# Minibinder mutations against DNA polymerase III subunit chi

A loop tryptophan, with a second tryptophan on a nearby helix, marks this site on the alphaproteobacterial DNA polymerase III subunit chi. The starting design, a 65-residue minibinder, faced the site with two helices. All structures and effects on binding described here were computed, and none was measured.

Target sequence: MGQAGSEIWFYHLEVASVDETLPPLVEKCLERGWRAQIRSPSPERLRHLDGHLWSWKPASWLPHHGPDDPEGAKSPIQLISAEGTLANQQIGSEALFLLDGAHWGELTGVVRIFVLFDGREEEHVTHARQQWRMAKEAGLSPAYWRQTEDGRWAKTG

Starting binder: MTKKEIIEKLIKAHFEAQEIEVKQFYKEIEGLSAEEKHKRKKEFNKFLVKQFNLMLDLVDAIKEL

Mutations were always in the binder. Each variant was made from, and compared with, the best design up to that point, called the parent.

## 1. F15Q+F44A

Binder Phe15, in helix 1, lay against target Leu30 and Glu31, while Phe44, in helix 2, touched target Trp61. The variant ranked lower than the parent. Gln15 hydrogen-bonded to the Glu31 backbone but left Leu30, and Ala44 still reached Trp61. Reduced nonpolar burial at either position may explain the drop.

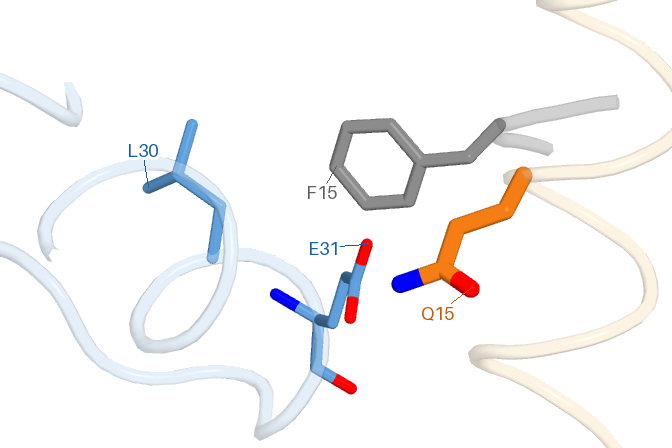
F15Q beside target Leu30 and Glu31, with the old side chain gray, the new one orange and target residues blue. In every panel, a dashed line is a polar contact in that particular model; the description keeps to bonds found in a majority of the models.

## 2. F15S+K41D

Phe15 covered target Leu30 and Glu31, and binder Lys41, in helix 2, lay along target Trp54 and Trp61. These mutations were predicted to weaken binding greatly. The binder could not be placed reliably, so its contacts were unknown. A short, charged aspartate probably replaces lysine's long methylene chain poorly beside aromatic rings.

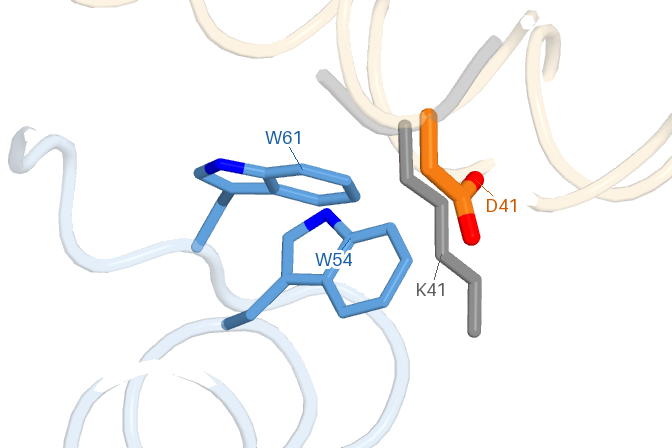
K41D with target Trp54 and Trp61.

## 3. K9L+N45H

Binder Lys9 had no lasting target contact. Asn45, in helix 2, nestled against target Trp54 and Trp61, hydrogen-bonding to both and to the His64 backbone. The variant ranked far lower. His45 only touched Trp54, and binder Phe25, Tyr26 and Lys41 lost Trp61, suggesting that the bulkier ring disturbed the fit around that tryptophan.

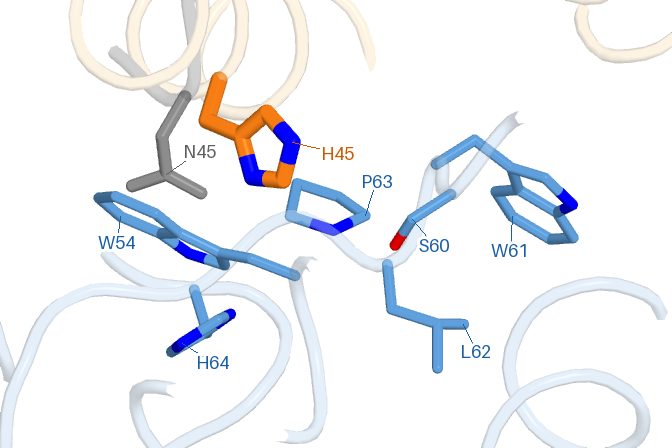
N45H among target Trp54, Trp61, Pro63 and His64.

## 4. K41G+F44A+N53L

Lys41 touched target Trp54 and Trp61, Phe44 touched Trp61, and binder Asn53 hydrogen-bonded to target Arg35 and the Lys74 backbone. Predicted binding weakened sharply, and no dependable arrangement of the complex emerged. Lost tryptophan cover, lost hydrogen bonds and a helix-loosening glycine could each have contributed.

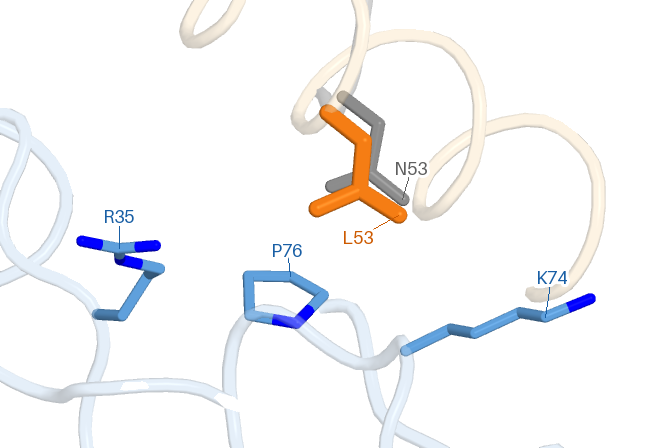
N53L near target Arg35, Lys74 and Pro76.

## 5. I11T+F25A+F44I

Binder Ile11 rested on target Glu31, while Phe25 and Phe44 both met target Trp61. The ranking was essentially unchanged, and the parent was kept. Thr11 added a hydrogen bond to the Glu31 backbone. Ala25 lost Trp61, but Ile44 retained it and binder Val22 now reached it, perhaps compensating for the missing rings.

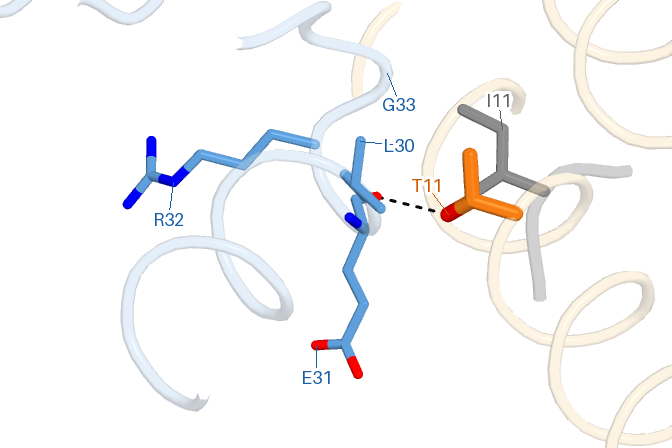
I11T beside target Leu30, Glu31, Arg32 and Gly33.

## 6. I11N+F44K+L56S

All three original residues made nonpolar contacts with the target: Ile11 with Glu31, Phe44 with Trp61, and Leu56 with Gly33 and Arg35. This combination ranked lower. Asn11 hydrogen-bonded to the Glu31 backbone and Ser56 to Arg35, while Lys44 stayed against Trp61. The new bonds, competing with water, may not have repaid the lost hydrophobic surface.

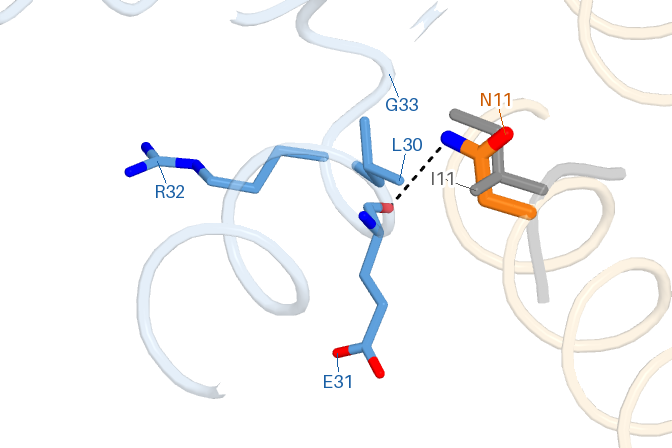
I11N next to target Leu30, Glu31, Arg32 and Gly33.

## 7. N45Y+F52W

Asn45 linked target Trp54, Trp61 and His64, and binder Phe52, two turns along helix 2, sat against target Leu30 and Pro76. The pair was predicted to weaken binding substantially. Binder Trp52 reached further, adding Trp61 and target Pro63, but Tyr45 merely leaned on Trp54. The extra contact apparently could not replace asparagine's hydrogen bonds.

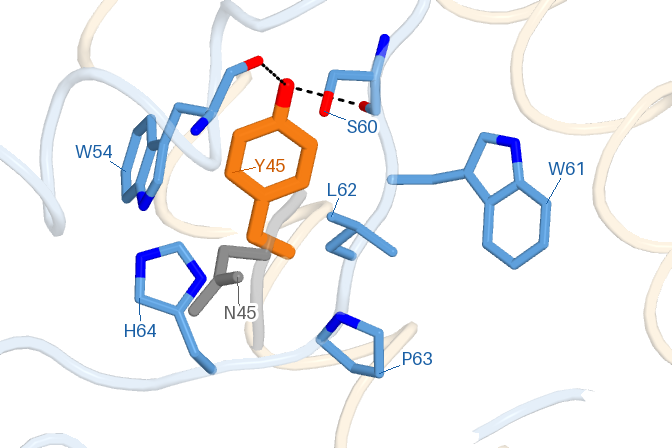
N45Y among target Trp54, Trp61, Pro63 and His64.

## 8. N45H+Q51E+F52Q

Alongside Asn45, bonded to the target tryptophans, this variant changed Gln51, which had no steady partner, and Phe52, which touched target Leu30 and Pro76. It ranked far below the parent. His45 contacted both tryptophans but hydrogen-bonded only to Trp54, and Gln52 lost Leu30. The incomplete bonding at position 45 was a likely cause.

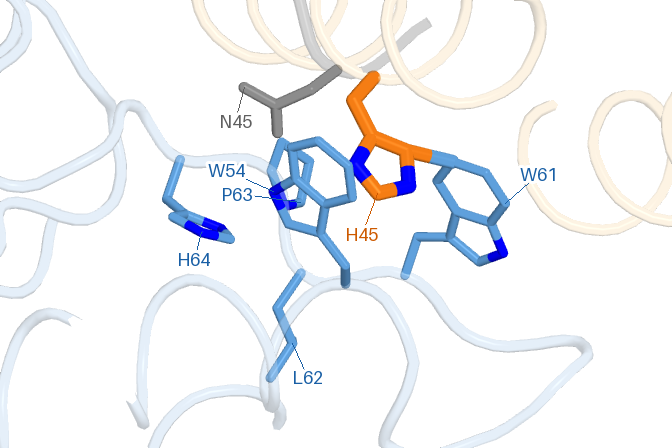
N45H with target Trp54, Trp61 and His64.

## 9. N45T+F52L+N53H

On the target, Asn45 engaged the tryptophans, Phe52 met Leu30 and Pro76, and Asn53 bonded to Arg35 and the Lys74 backbone. Much weaker binding was predicted. Leu52 added contacts with target Pro63 and Ile77, but Thr45 only touched Trp54 and His53 only Pro76. Threonine was probably too short to span asparagine's partners.

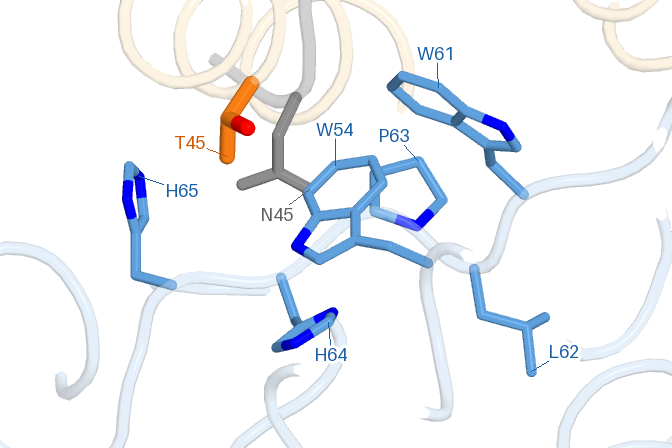
N45T near target Trp54, Trp61, His64 and His65.

## 10. N45Y+L56I

Binder Asn45 bridged the target tryptophans and the His64 backbone, while Leu56 lay over target Gly33 and Arg35. The variant ranked far lower, and its position on the target was uncertain. Crowding by tyrosine would agree with variant 7, although an effect of Ile56 could not be excluded.

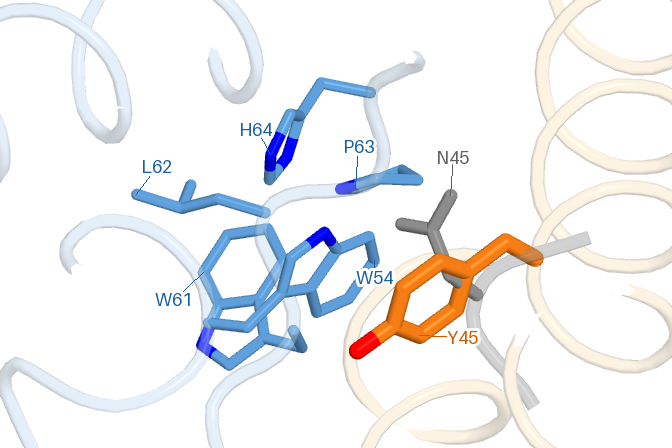
N45Y with target Trp54, Trp61 and His64.

## 11. N45H+E64K

The mutation of Asn45, at the target tryptophans, came here with a charge reversal at binder Glu64, which had no consistent target contact. Predicted binding again weakened greatly. His45 kept the bond to the target His64 backbone but bonded to neither tryptophan, suggesting that the backbone bond alone was insufficient.

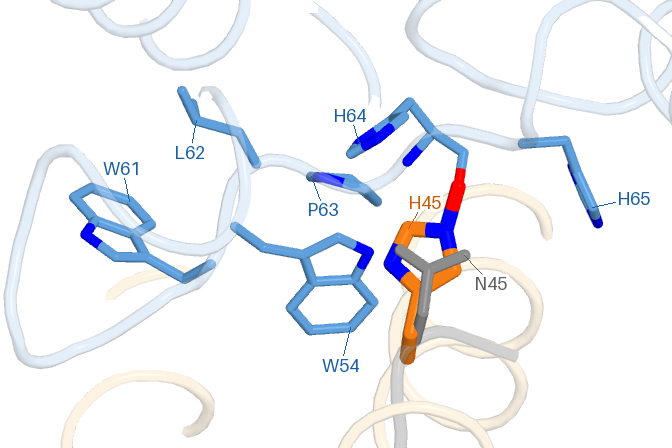
N45H beside target Trp54, Trp61, His64 and His65.

## 12. F25V+N45H

Phe25 and Asn45 met target Trp61 from different binder helices. Replacing both gave a far lower rank. Val25 fell out of contact, and His45 touched target Trp54, Pro63 and His64 without bonding to either tryptophan. Since variant 5 tolerated losing Phe25, histidine was the likelier cause.

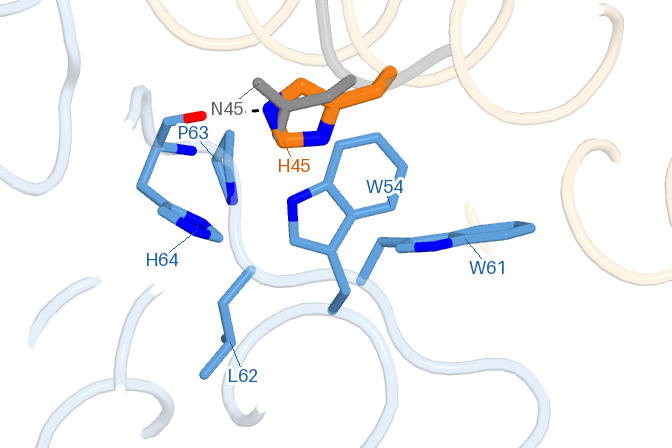
N45H against target Trp54, Trp61, Pro63 and His64.

## 13. V22L+F25M

In helix 1, Val22 touched target Ala59 and Phe25 touched target Trp61. The variant ranked about level with the parent and was not carried forward. Leu22 extended to target Ser60 and Trp61, and Met25 held Trp61, but binder Lys23 lost Ala59 and Tyr26 lost Trp61. Gains and losses plausibly cancelled.

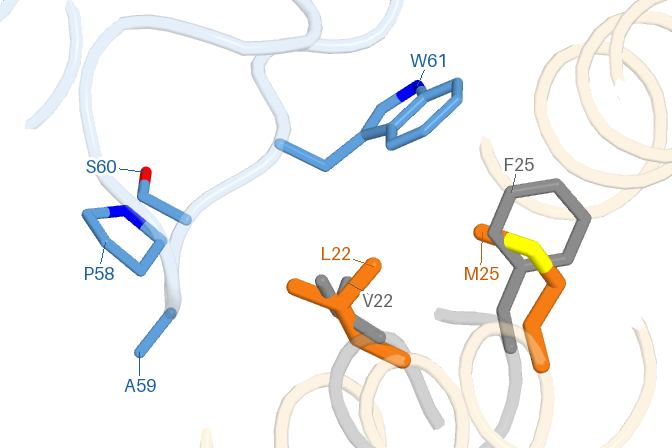
V22L+F25M along target Pro58, Ala59, Ser60 and Trp61.

## 14. Q18Y+K41V+N53Q

Binder Gln18 hydrogen-bonded to the target Trp61 backbone, Lys41 lay across both tryptophans, and Asn53 bonded to target Arg35 and the Lys74 backbone. The mutations were predicted to weaken binding severely. Without a trustworthy model of the complex, contacts could not explain this, though position 41 had been shortened, as in variants 2 and 4.

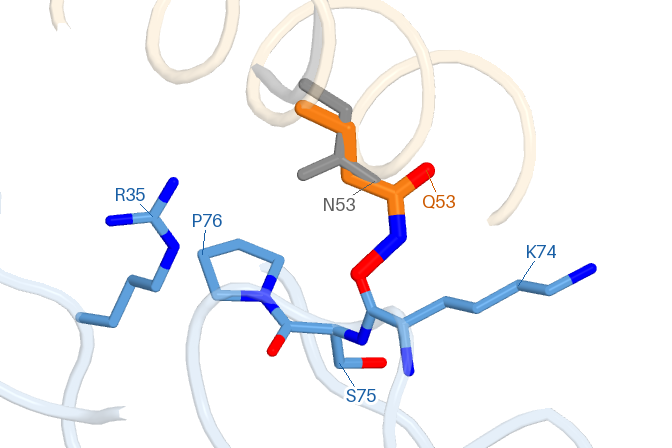
N53Q near target Arg35, Lys74, Ser75 and Pro76.

## 15. K41M+L48M

In helix 2, Lys41 contacted target Trp54 and Trp61, and Leu48 contacted target Trp61 and Pro63. This variant ranked higher and became the parent. Met41 kept both tryptophans, while Met48 kept only Trp61. Methionine offers a reach similar to lysine's without a charge to desolvate, which may suit the indole rings, but neither mutation was tested alone.

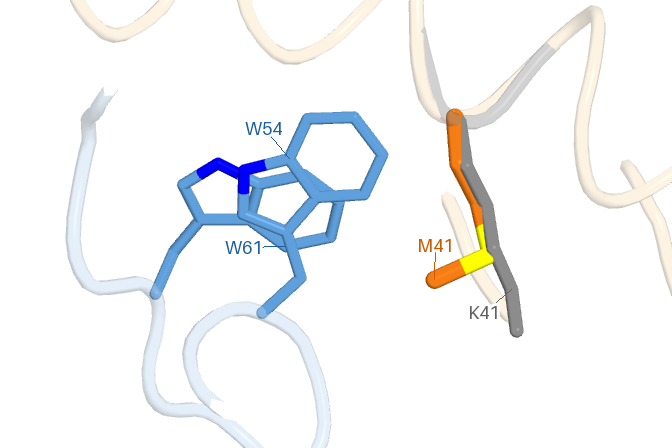
K41M with target Trp54 and Trp61.

## 16. F15N+N45M

Phe15 rested on target Leu30 and Glu31, and Asn45 still bonded to the target tryptophans and His64 backbone. The result ranked far below the new parent. Asn15 bonded to the Glu31 backbone but lost Leu30. Met45 touched target Trp54, Pro63 and His64 with no hydrogen bonds, so filling that space was probably not enough.

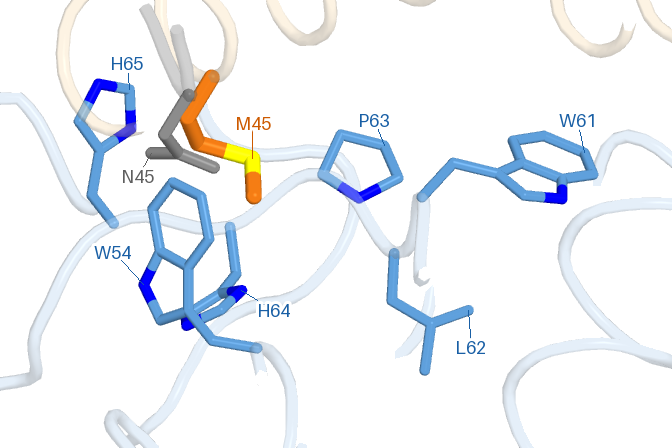
N45M among target Trp54, Trp61, Pro63 and His64.

## 17. K9L+V49I+F52A

Binder Lys9 had no regular target partner. Val49 touched target Pro63, His65 and Pro76, and in this parent Phe52 touched target Leu30, Pro63 and Pro76. The set was predicted to strengthen binding, and all three mutations were carried forward.

Ile49 added target His64, while Ala52 retained only Pro76. Binder Met48 gained Pro63, and Leu56 gained Pro76. A larger residue at 49 with a smaller one at 52 may have seated helix 2 better against the prolines, and Leu9 could have helped the binder's own fold.

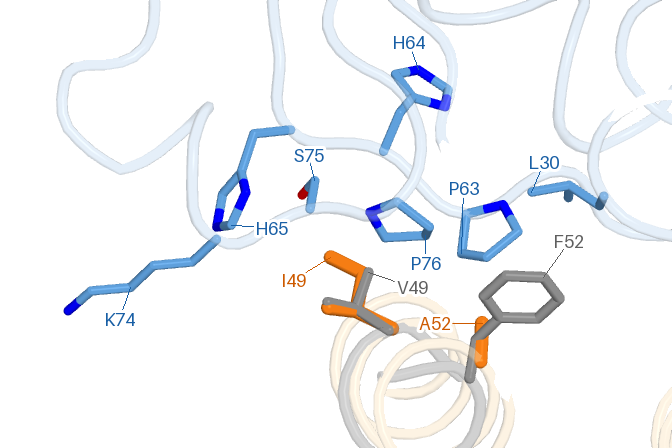
V49I+F52A with target Leu30, Pro63, His64, His65 and Pro76.

## 18. H14Y+Y26R

In helix 1, His14 made no persistent target contact, and Tyr26 by now only grazed target Trp54, Ser55 and Trp61. The variant ranked higher and replaced the parent.

Arg26 lay against target Pro58 and hydrogen-bonded to the backbones of Trp54, Pro58 and Ser60. Tyr14 brushed target Trp61 and Pro63, and binder Gln18 settled against Ser60 and Trp61. Arginine can donate hydrogen bonds to several carbonyls at once, a plausible source of the gain, although its effect was not separated from that of Tyr14.

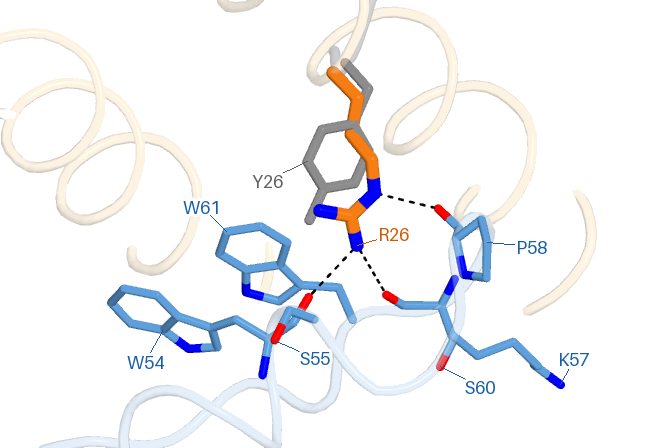
Y26R beside target Trp54, Pro58, Ser60 and Trp61.

## 19. Q18E+I49V

Gln18 touched target Ser60 and Trp61 and bonded to the latter's backbone, while Ile49 met target Pro63, His64, His65 and Pro76. Predicted binding hardly changed, so the parent stayed. Glu18 kept the backbone bond and added one to Ser60, but sat near the like charge of target Glu27. Val49 lost His64. These effects may have offset one another.

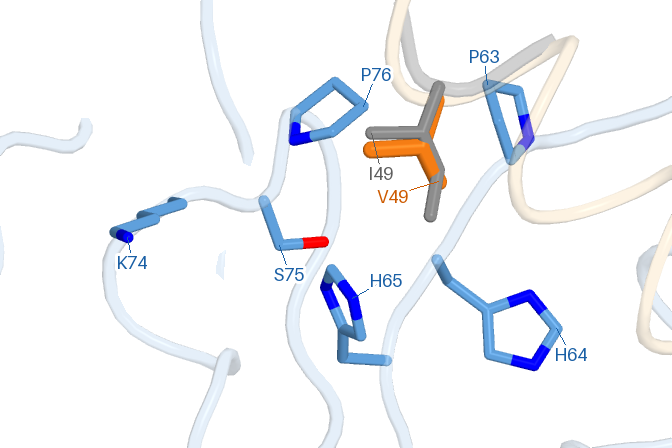
I49V with target Pro63, His64, His65 and Pro76.

## The final design

Variant 18 was the best overall, carrying K9L+H14Y+Y26R+K41M+L48M+V49I+F52A. It ranked far higher than the starting design, and its interface was predicted with confidence.

Final binder: MTKKEIIELLIKAYFEAQEIEVKQFRKEIEGLSAEEKHKRMKEFNKFMIKQANLMLDLVDAIKEL

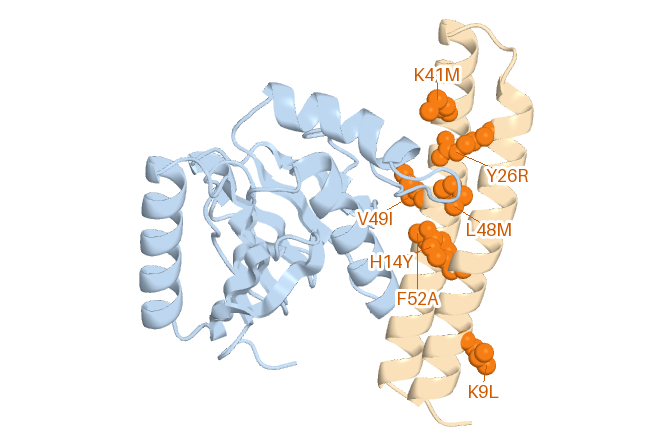
The final complex, with the target pale blue, the binder pale orange and the side chains that differ from the start as orange spheres.

## What the predictions favored

The predictions favored a binder built around target Trp54 and Trp61, with asparagine at position 45 hydrogen-bonding to both and to the target His64 backbone. Every variant with histidine, tyrosine, threonine or methionine there ranked far lower, although each carried other mutations too.

Around that polar center, long nonpolar side chains were favored, with methionines at binder positions 41 and 48 improving the rank together. Positions 22, 25 and 44 tolerated some nonpolar exchanges. Facing target Pro63 and Pro76, isoleucine at 49 with alanine at 52 was part of a favored set, though valine at 49 also appeared acceptable.

At the edges, the best model had binder Arg26 and Gln18 bonding to the target backbone between Trp54 and Trp61, Asn53 bonding to the target Lys74 backbone, and binder Asp57 and Asp60 forming salt bridges with target Arg35. Binder Phe15 covered target Leu30, and binder Leu56 covered target Gly33, Arg35 and Pro76.

On the evidence of combined mutations, the predictions argued against replacing Asn45 or Asn53, shortening position 41, or putting polar residues at 15 or 56.